Biochemist: The target is a PemK/MazF family toxin from a type II toxin-antitoxin system of Candidatus Microthrix sp.

Target sequence: MIARGRIWWTRLDKVRPAVIVSSDDVCDLEFWQIHVAPITSAAWHEDFPASVPVRLVEVSSSSYVSTLDTQLVARSHLVEHIGQLSSVEMQAVDAALRSVLGL

Starting nanobody, numbered sequentially along the chain: QVQLQESGGGLVQAGSSLRLACAATGSILDIIKMGWYRQAPGKQRGMVAIISSEDFIKYADSVKGRFTISRDNAKNTVYLQMNSLKPEDTATYYCHARIVNRIGGGLIPRDYWGQGTQVTVSS

Computed backbone of the complex, before any changes:
Amino acid sequence: MIARGRIWWTRLDKVRPAVIVSSDDVCDLEFWQIHVAPITSAAWHEDFPASVPVRLVEVSSSSYVSTLDTQLVARSHLVEHIGQLSSVEMQAVDAALRSVLGL
Amino acid sequence: QVQLQESGGGLVQAGSSLRLACAATGSILDIIKMGWYRQAPGKQRGMVAIISSEDFIKYADSVKGRFTISRDNAKNTVYLQMNSLKPEDTATYYCHARIVNRIGGGLIPRDYWGQGTQVTVSS
């Protein structure tokens, strides 16, 4: 399930959770790489508007989508599907992405 | 081949502390998560504590505030510091890891279990 808003264990610098931020049209183009935003527990993100709070299934601690750290990855780096952001969470991610990109 | 080796179990009196360690060795590309499960006689194996690659941590309610999980990435080792031990903590403690390797051109996660270490807490 490679679609915008889906959360995957993703091979970046290490294997970490990341949310797909490519459009569904790009996700459907099976030869194109995928943009992801990593998800981190780092507490310093709480005061940074590019960090979007989200809730991962089966995690007790706070989680944040880091919209400053978007990365382009091959589809083979998507290791294991975890879940999906809510529409509210994804709207917040959209707003953060527009802000960090000056759109 | 991946192997998990637990250590640090034993017999202690209530109120004492123990520290468990689990080292993952072998062919390891990356570790998604490691953690501890426990099983007492006549009971099902249950989660105690999990730590993931992003240091996301989850504890069972019965151990919150008493147990602390931590990790040494250089040694691929996870620790469980168990404080204020109670007789109901008596169980076999099993290390678990979900580890990614390249298999047949793909990145494949697999689960691994240790053989277990006994923790016995007497009154």
């Amino acid at each position: 399930m490679i679609a915008r808003g889906r959360i995957w264990w993703t091979r970046l610098d290490k294997v970490r959770p990341a949310v797909i931020v490519s459009s569904d049209d790009v996700c459907d183009l099976e030869f194109w790489q995928i943009h992801v935003a990593p998800i981190t527990s780092a507490a310093w993100h709480e005061d940074f508007p590019a960090s979007v709070p989200v809730r991962l299934v089966e995690v007790s601690s706070s989680s944040y989508v880091s919209t400053l750290d978007t990365q382009l990855v091959a589809r083979s780096h998507l290791v294991e599907h975890i879940g999906q952001l809510s529409s509210v969470e994804m709207q917040a991610v959209d707003a953060a992405l527009r802000s960090v990109l000056g759109l | 081949q991946v192997q998990l080796q637990e250590s640090g179990g034993g017999l202690v009196q209530a109120g004492s502390s123990l520290r468990l360690a689990c080292a993952a060795t072998g062919s390891i590309l990356d570790i998604i998560k490691m953690g501890w499960y426990r099983q007492a006689p006549g009971k099902q194996r249950g989660m105690v504590a999990i730590i993931s690659s992003e240091d996301f941590i989850k504890y069972a309610d019965s151990v919150k505030g008493r147990f602390t999980i931590s990790r040494d990435n250089a040694k691929n080792t996870v620790y469980l510091q168990m404080n204020s031990l109670k007789p109901e903590d008596t169980a076999t403690y099993y290390c678990h890891a979900r580890i990614v390797n390249r298999i047949g051109g793909g990145l494949i996660p697999r689960d691994y279990w240790g053989q277990g270490t006994q923790v016995t807490v007497s009154s």

Structural biologist: All structures and outcomes here are computed predictions, not assay measurements.

Biochemist: The first round changes the binder's I to Y at position 32 and L to F at position 107. I32 packs on target W9 and V15, and L107 on R11 and V79. What's the pair likely to do to binding?

Structural biologist: Likely enhance it. Y32 keeps both contacts, reaches target V79 and hydrogen-bonds to E80, while F107 lies against R11 and H77. Binder D30 and K33 also gain salt bridges. The rings may fill the surface better, though I can't separate their contributions. Both enter the working design.

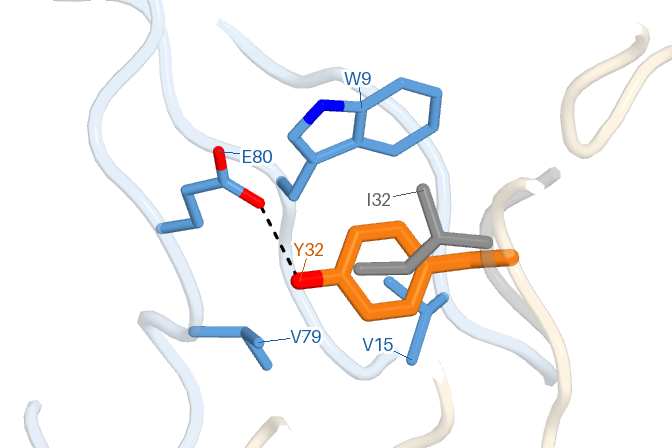
I to Y at position 32 near target W9, V15, V79 and E80, with the old side chain gray, the new one orange and target residues blue. Throughout, dashed lines are the polar contacts of just the one model drawn; the text counts only contacts that most of the models share.

Biochemist: Binder F56 rests on target P17, T40, S41 and V59, and I57 makes a backbone hydrogen bond to S60. What happens with F to P at position 56 and I to F at position 57?

Structural biologist: Predicted binding gets weaker. P56 touches only target V59 and S61, and F57 just grazes the surface. Losing the ring at 56 may be responsible, but either substitution could contribute.

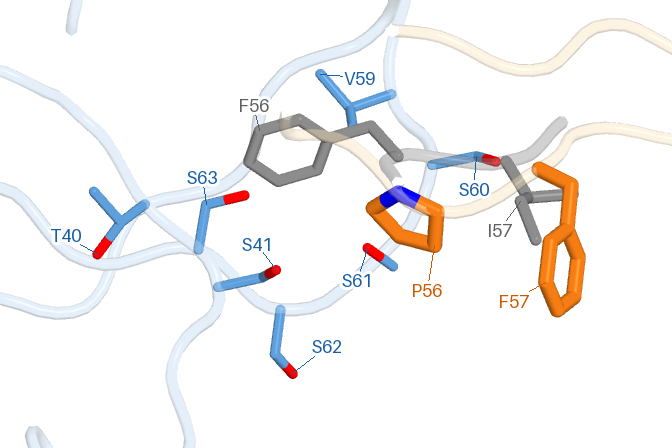
F to P at position 56 and I to F at position 57, near target T40, S41 and V59 to S63.

Biochemist: Binder S53 touches target W9 and hydrogen-bonds to the V15 backbone. Does S to N at position 53 weaken binding?

Structural biologist: No, predicted binding looks unaffected. N53 loses the W9 contact but keeps the hydrogen bond, which may be what matters. The working design keeps serine.

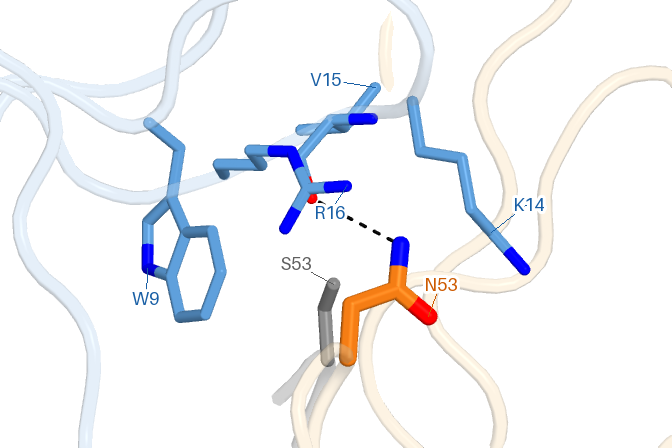
S to N at position 53, near target W9, K14, V15 and R16.

Biochemist: True or false: replacing that same serine, S to P at position 53, would cost some binding.

Structural biologist: True, a large loss is predicted, with no reliable bound arrangement. Proline has no hydrogen to donate to target V15 and restricts the backbone; either could explain it.

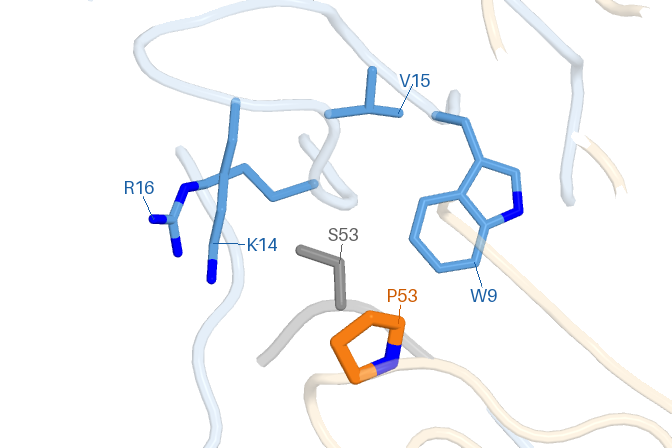
S to P at position 53, near target W9, K14, V15 and R16.

Biochemist: Back to the binder ring on target P17, T40, S41 and V59. What's F to Y at position 56 likely to do?

Structural biologist: Likely nothing. Y56 keeps only the V59 contact, so the contacts don't explain this tolerance. Phenylalanine stays.

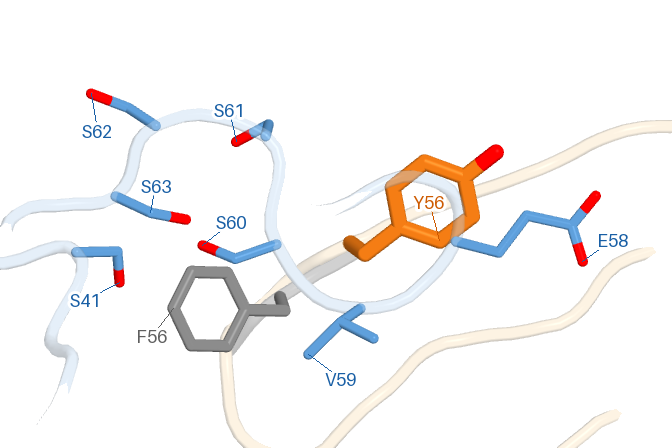
F to Y at position 56, near target S41 and E58 to S63.

Biochemist: Binder I57 has just its backbone hydrogen bond to target S60. What happens if we go with I to W at position 57?

Structural biologist: Predicted binding improves. W57 pairs backbone to backbone with target S60, packs against S60 and S61, and hydrogen-bonds to S61. The broad indole, which can also donate a hydrogen bond, seems to suit this serine-rich loop. It joins the working design.

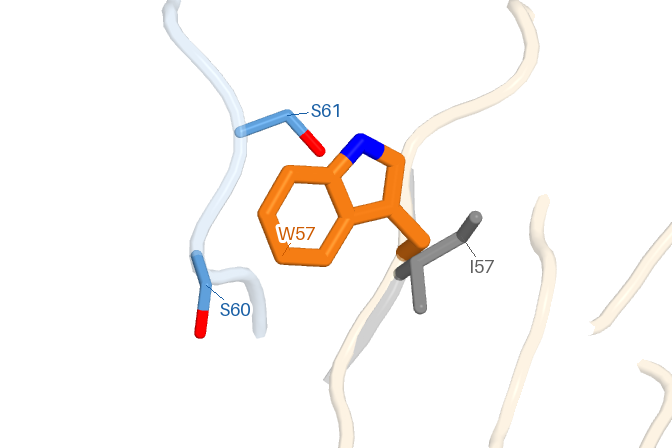
I to W at position 57, beside target S60 and S61.

Biochemist: Binder S53 bonds to the target's V15 backbone, and F107 lies on R11 and H77. Does S to N at position 53 with F to L at position 107 weaken binding?

Structural biologist: Yes, in the prediction it does. N53 keeps the bond and adds target K14, while L107 touches R11, H77 and V79. Asparagine was neutral earlier, so I suspect the leucine: a flat ring may suit arginine and histidine better.

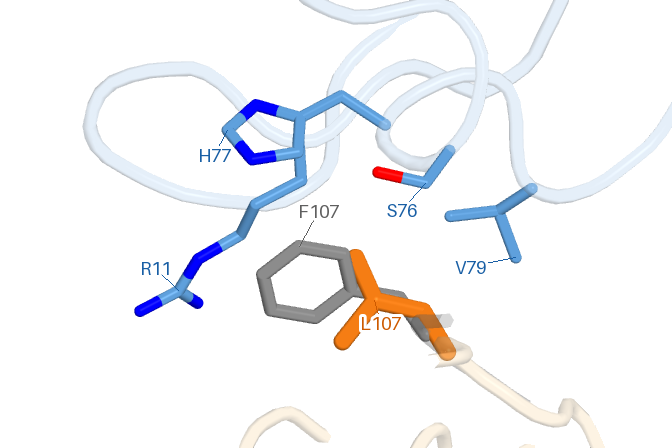
F to L at position 107, near target R11, S76, H77 and V79.

Biochemist: Binder Y32 contacts target W9, V15, V79 and E80, and W57 holds S60 and S61. True or false: Y to I at position 32 with W to I at position 57 would cost binding.

Structural biologist: True, and the predicted loss is large. I32 no longer reaches target V79 or E80, and I57 gives up S61. Binder D30 and K33 lose contacts too, so the rings may also help seat the surrounding loops.

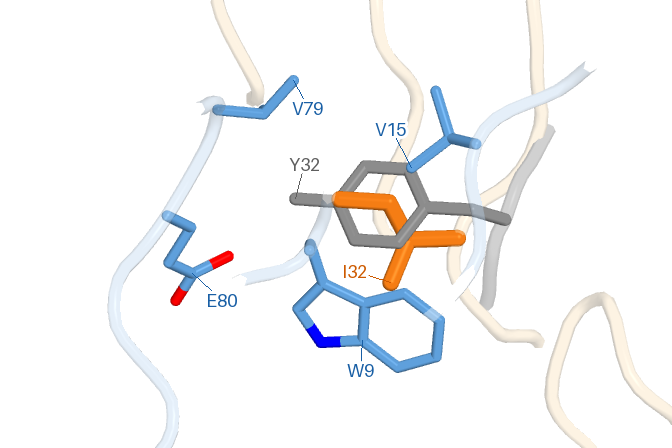
Y to I at position 32, near target W9, V15, V79 and E80.

Biochemist: Binder S52 touches target W9, and S53 bonds to the V15 backbone. What are S to Y at position 52 and S to N at position 53 likely to do?

Structural biologist: Likely enhance binding. Y52 spans target W9, E58 and V59 and hydrogen-bonds to the E58 backbone. N53 keeps its bond and adds K14. Given asparagine's earlier neutrality, tyrosine's longer reach is the likelier cause, though it isn't tried alone. Both are carried forward.

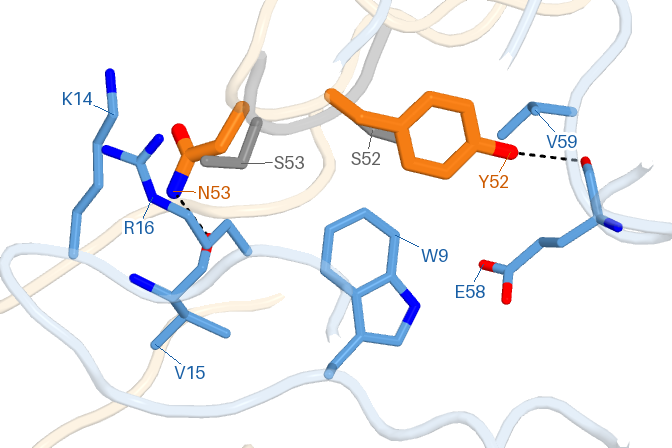
S to Y at position 52 and S to N at position 53, near target W9, K14, V15, R16, E58 and V59.

Biochemist: Binder K58 only brushes the target from V57 to S60. What happens with K to R at position 58?

Structural biologist: Nothing really; predicted binding is roughly unchanged. R58 hydrogen-bonds to the target's E58 backbone, but a bond at the rim may gain little over one to water. Lysine stays.

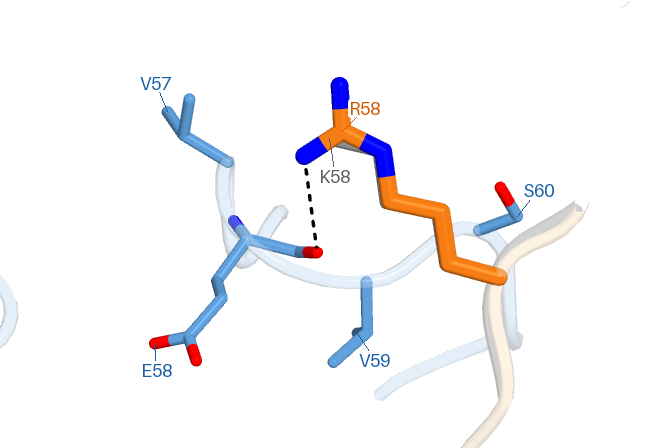
K to R at position 58, near target V57, E58, V59 and S60.

Biochemist: Binder L29 packs on target R11, and R98 forms a salt bridge with E80. Does L to F at position 29 with R to S at position 98 weaken binding?

Structural biologist: Yes, predicted binding drops sharply. F29 hardly meets R11, and S98 makes no lasting contact. The missing salt bridge is a plausible cause, but this round can't apportion the loss.

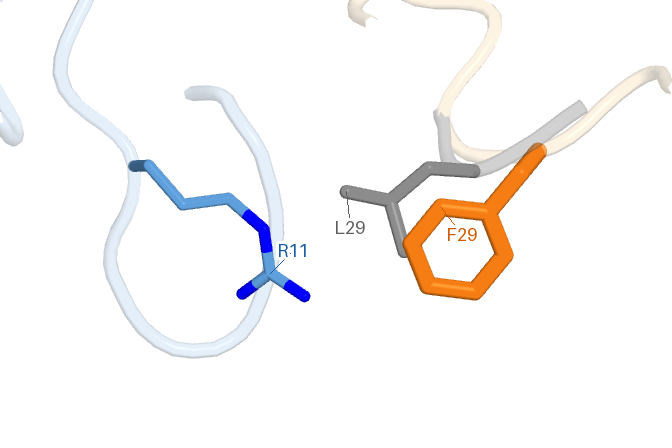
L to F at position 29, beside target R11.

Biochemist: Binder F56 now nestles among target P17, I39, T40, S41, L56, V59 and S63, with W57 on S60 and S61. True or false: F to N at position 56 with W to Y at position 57 would cost binding.

Structural biologist: True, a great deal is predicted to be lost. N56 touches V59 and hydrogen-bonds to S61, while Y57 keeps only the backbone pairing with S60. A small polar residue probably can't fill that largely hydrophobic pocket, and tryptophan's packing goes too.

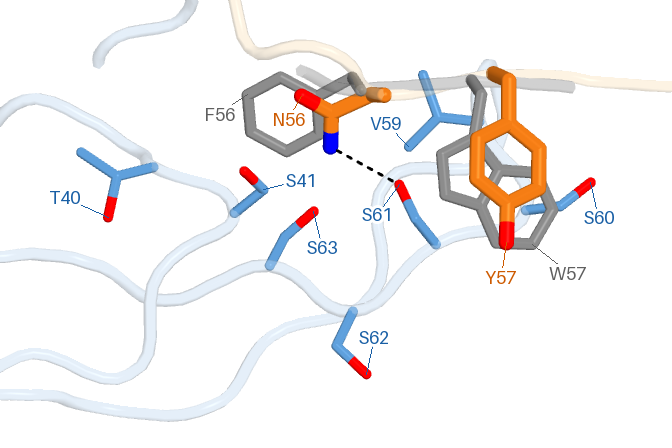
F to N at position 56 and W to Y at position 57, near target T40, S41 and V59 to S63.

Biochemist: Binder D30 forms a salt bridge with target R11, touches K14 and V15, and bonds to the V15 backbone; R98 pairs with E80. What are D to G at position 30 and R to Q at position 98 likely to do?

Structural biologist: Likely diminish binding severely, and no dependable complex emerges. Each removes a charge that complements the target, so either or both could be responsible.

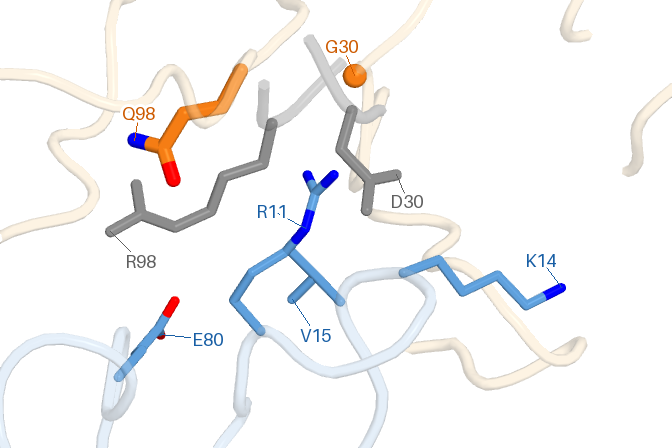
D to G at position 30 and R to Q at position 98, near target R11, K14, V15 and E80.

Biochemist: Binder P109 sits against target V79. What happens with P to I at position 109?

Structural biologist: Predicted binding gets much weaker, and the binder's placement becomes uncertain. Isoleucine is hydrophobic too, so perhaps proline's compact, rigid ring matters for shaping the CDR3 loop.

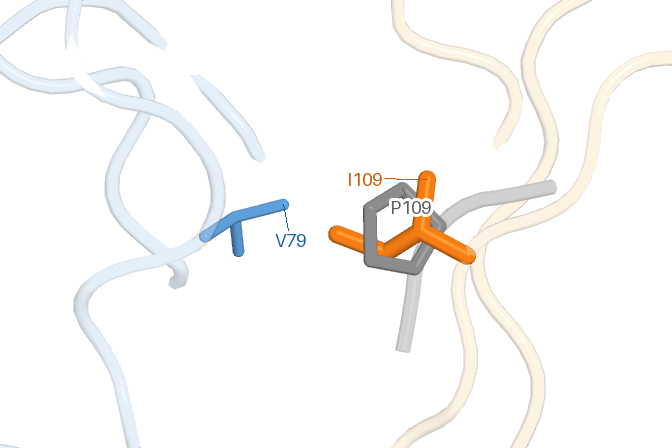
P to I at position 109, laid onto the earlier design's pose beside target V79.

Biochemist: Take the binder leucine on target R11 by itself. Does L to F at position 29 weaken binding?

Structural biologist: Yes, the prediction says it does. F29 still packs on R11, but binder D30 loses its salt bridge there, perhaps disturbed by the bulkier neighbor. The drop is smaller than when R98 was also replaced, suggesting that arginine matters too.

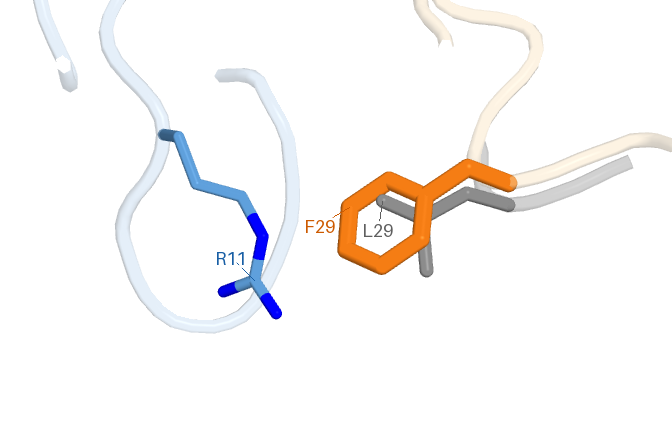
L to F at position 29, next to target R11.

Biochemist: Binder K33 packs on target W9 and forms salt bridges with E58 and E80, while F56 fills its pocket. True or false: K to M at position 33 with F to Y at position 56 would cost binding.

Structural biologist: True, the modelled loss is large. M33 only skims W9 and E80. Y56 stays in the pocket, bonding to target T40 and S63, though binder Y52 and W57 lose hydrogen bonds. Tyrosine was tolerated in an earlier design, so I suspect the missing charge.

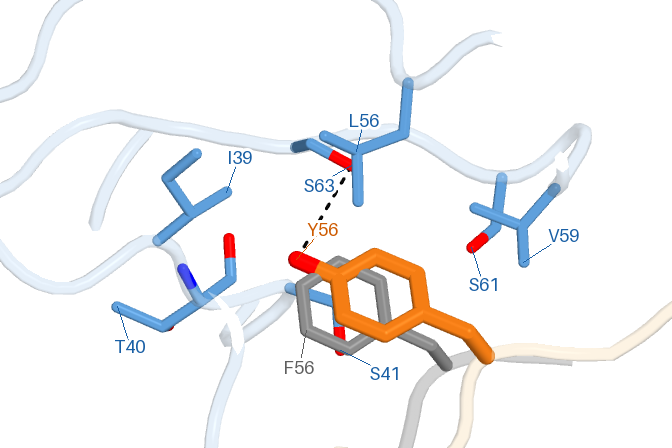
F to Y at position 56, among target I39, T40, S41, L56, V59, S61 and S63.

Biochemist: For that same lysine between target E58 and E80, what's K to D at position 33 likely to do?

Structural biologist: Likely diminish binding drastically, leaving no convincing docked structure. Aspartate would put a negative charge between two glutamates, presumably turning attraction into repulsion.

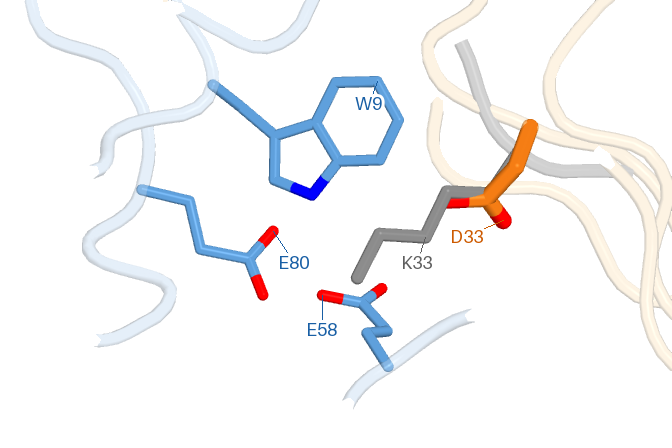
K to D at position 33, laid onto the earlier design's pose near target W9, E58 and E80.

Biochemist: Binder Y32 and K33 both touch target W9 and E80, with Y32 also on V15 and V79, and K33 on E58. What happens with Y to S at position 32 and K to L at position 33?

Structural biologist: Predicted binding gets far weaker. S32 keeps only W9 and V15, and L33 finds no stable contact. Neither engages the glutamates, which probably explains much of it, though their effects can't be separated.

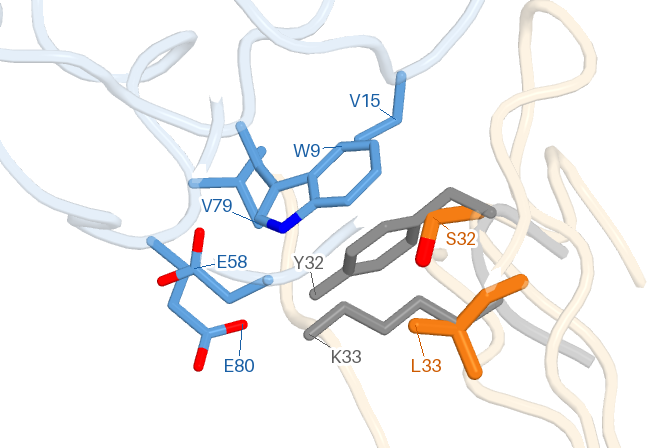
Y to S at position 32 and K to L at position 33, near target W9, V15, E58, V79 and E80.

Biochemist: Returning to the binder proline on target V79, does P to T at position 109 weaken binding?

Structural biologist: Yes, it's predicted to. T109 still touches V79, but binder Y32 and V100 lose it, and R102 comes close to the like-charged target R11. As with isoleucine, this suggests that proline holds the loop in shape.

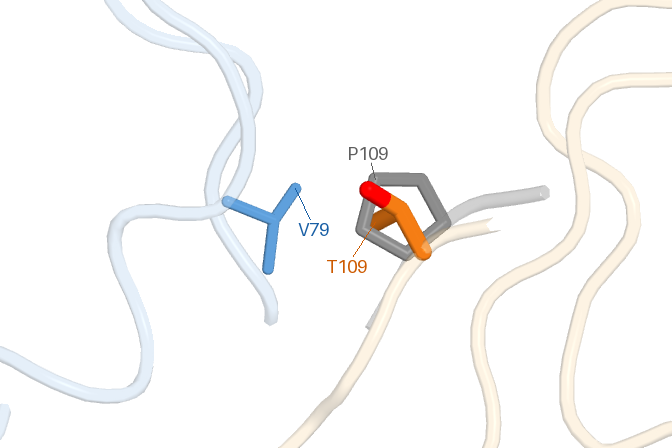
P to T at position 109, beside target V79.

Biochemist: Which design comes out best overall?

Structural biologist: The working design with Y32, Y52, N53, W57 and F107. It is predicted to bind far better than the start, with moderate confidence in the interface.

Its sequence: QVQLQESGGGLVQAGSSLRLACAATGSILDIYKMGWYRQAPGKQRGMVAIIYNEDFWKYADSVKGRFTISRDNAKNTVYLQMNSLKPEDTATYYCHARIVNRIGGGFIPRDYWGQGTQVTVSS

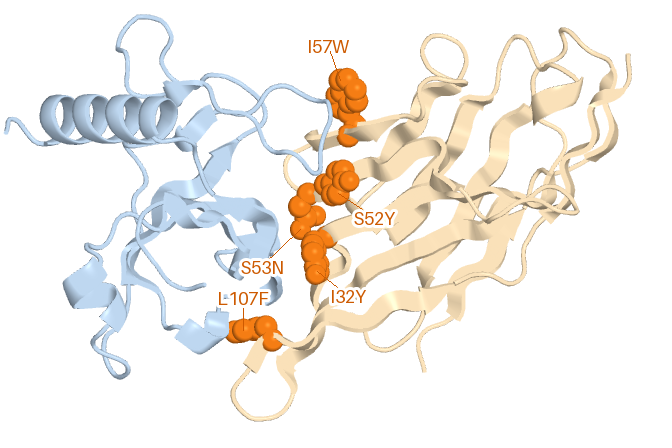
The whole final complex, with the target pale blue, the binder pale orange and side chains that differ from the start as orange spheres.

Biochemist: So what does this target want from a binder?

Structural biologist: The predictions favor aromatic rings at several binder positions: Y32 and Y52 around target W9, each adding a hydrogen bond; F56 in the pocket by P17 and V59; W57 along S60 and S61; and F107 against R11 and H77. The evidence is cleanest for W57, since the others rest largely on paired substitutions.

They also favor complementary charges: binder K33 between target E58 and E80, and probably D30 facing R11 and R98 facing E80. Position 53 suits a small polar residue, serine or asparagine, that can bond to the target's V15 backbone, and position 109 suits proline.

They argue against proline at 53, an acidic or uncharged residue at 33, small residues at 56, phenylalanine at 29, and isoleucine or threonine at 109.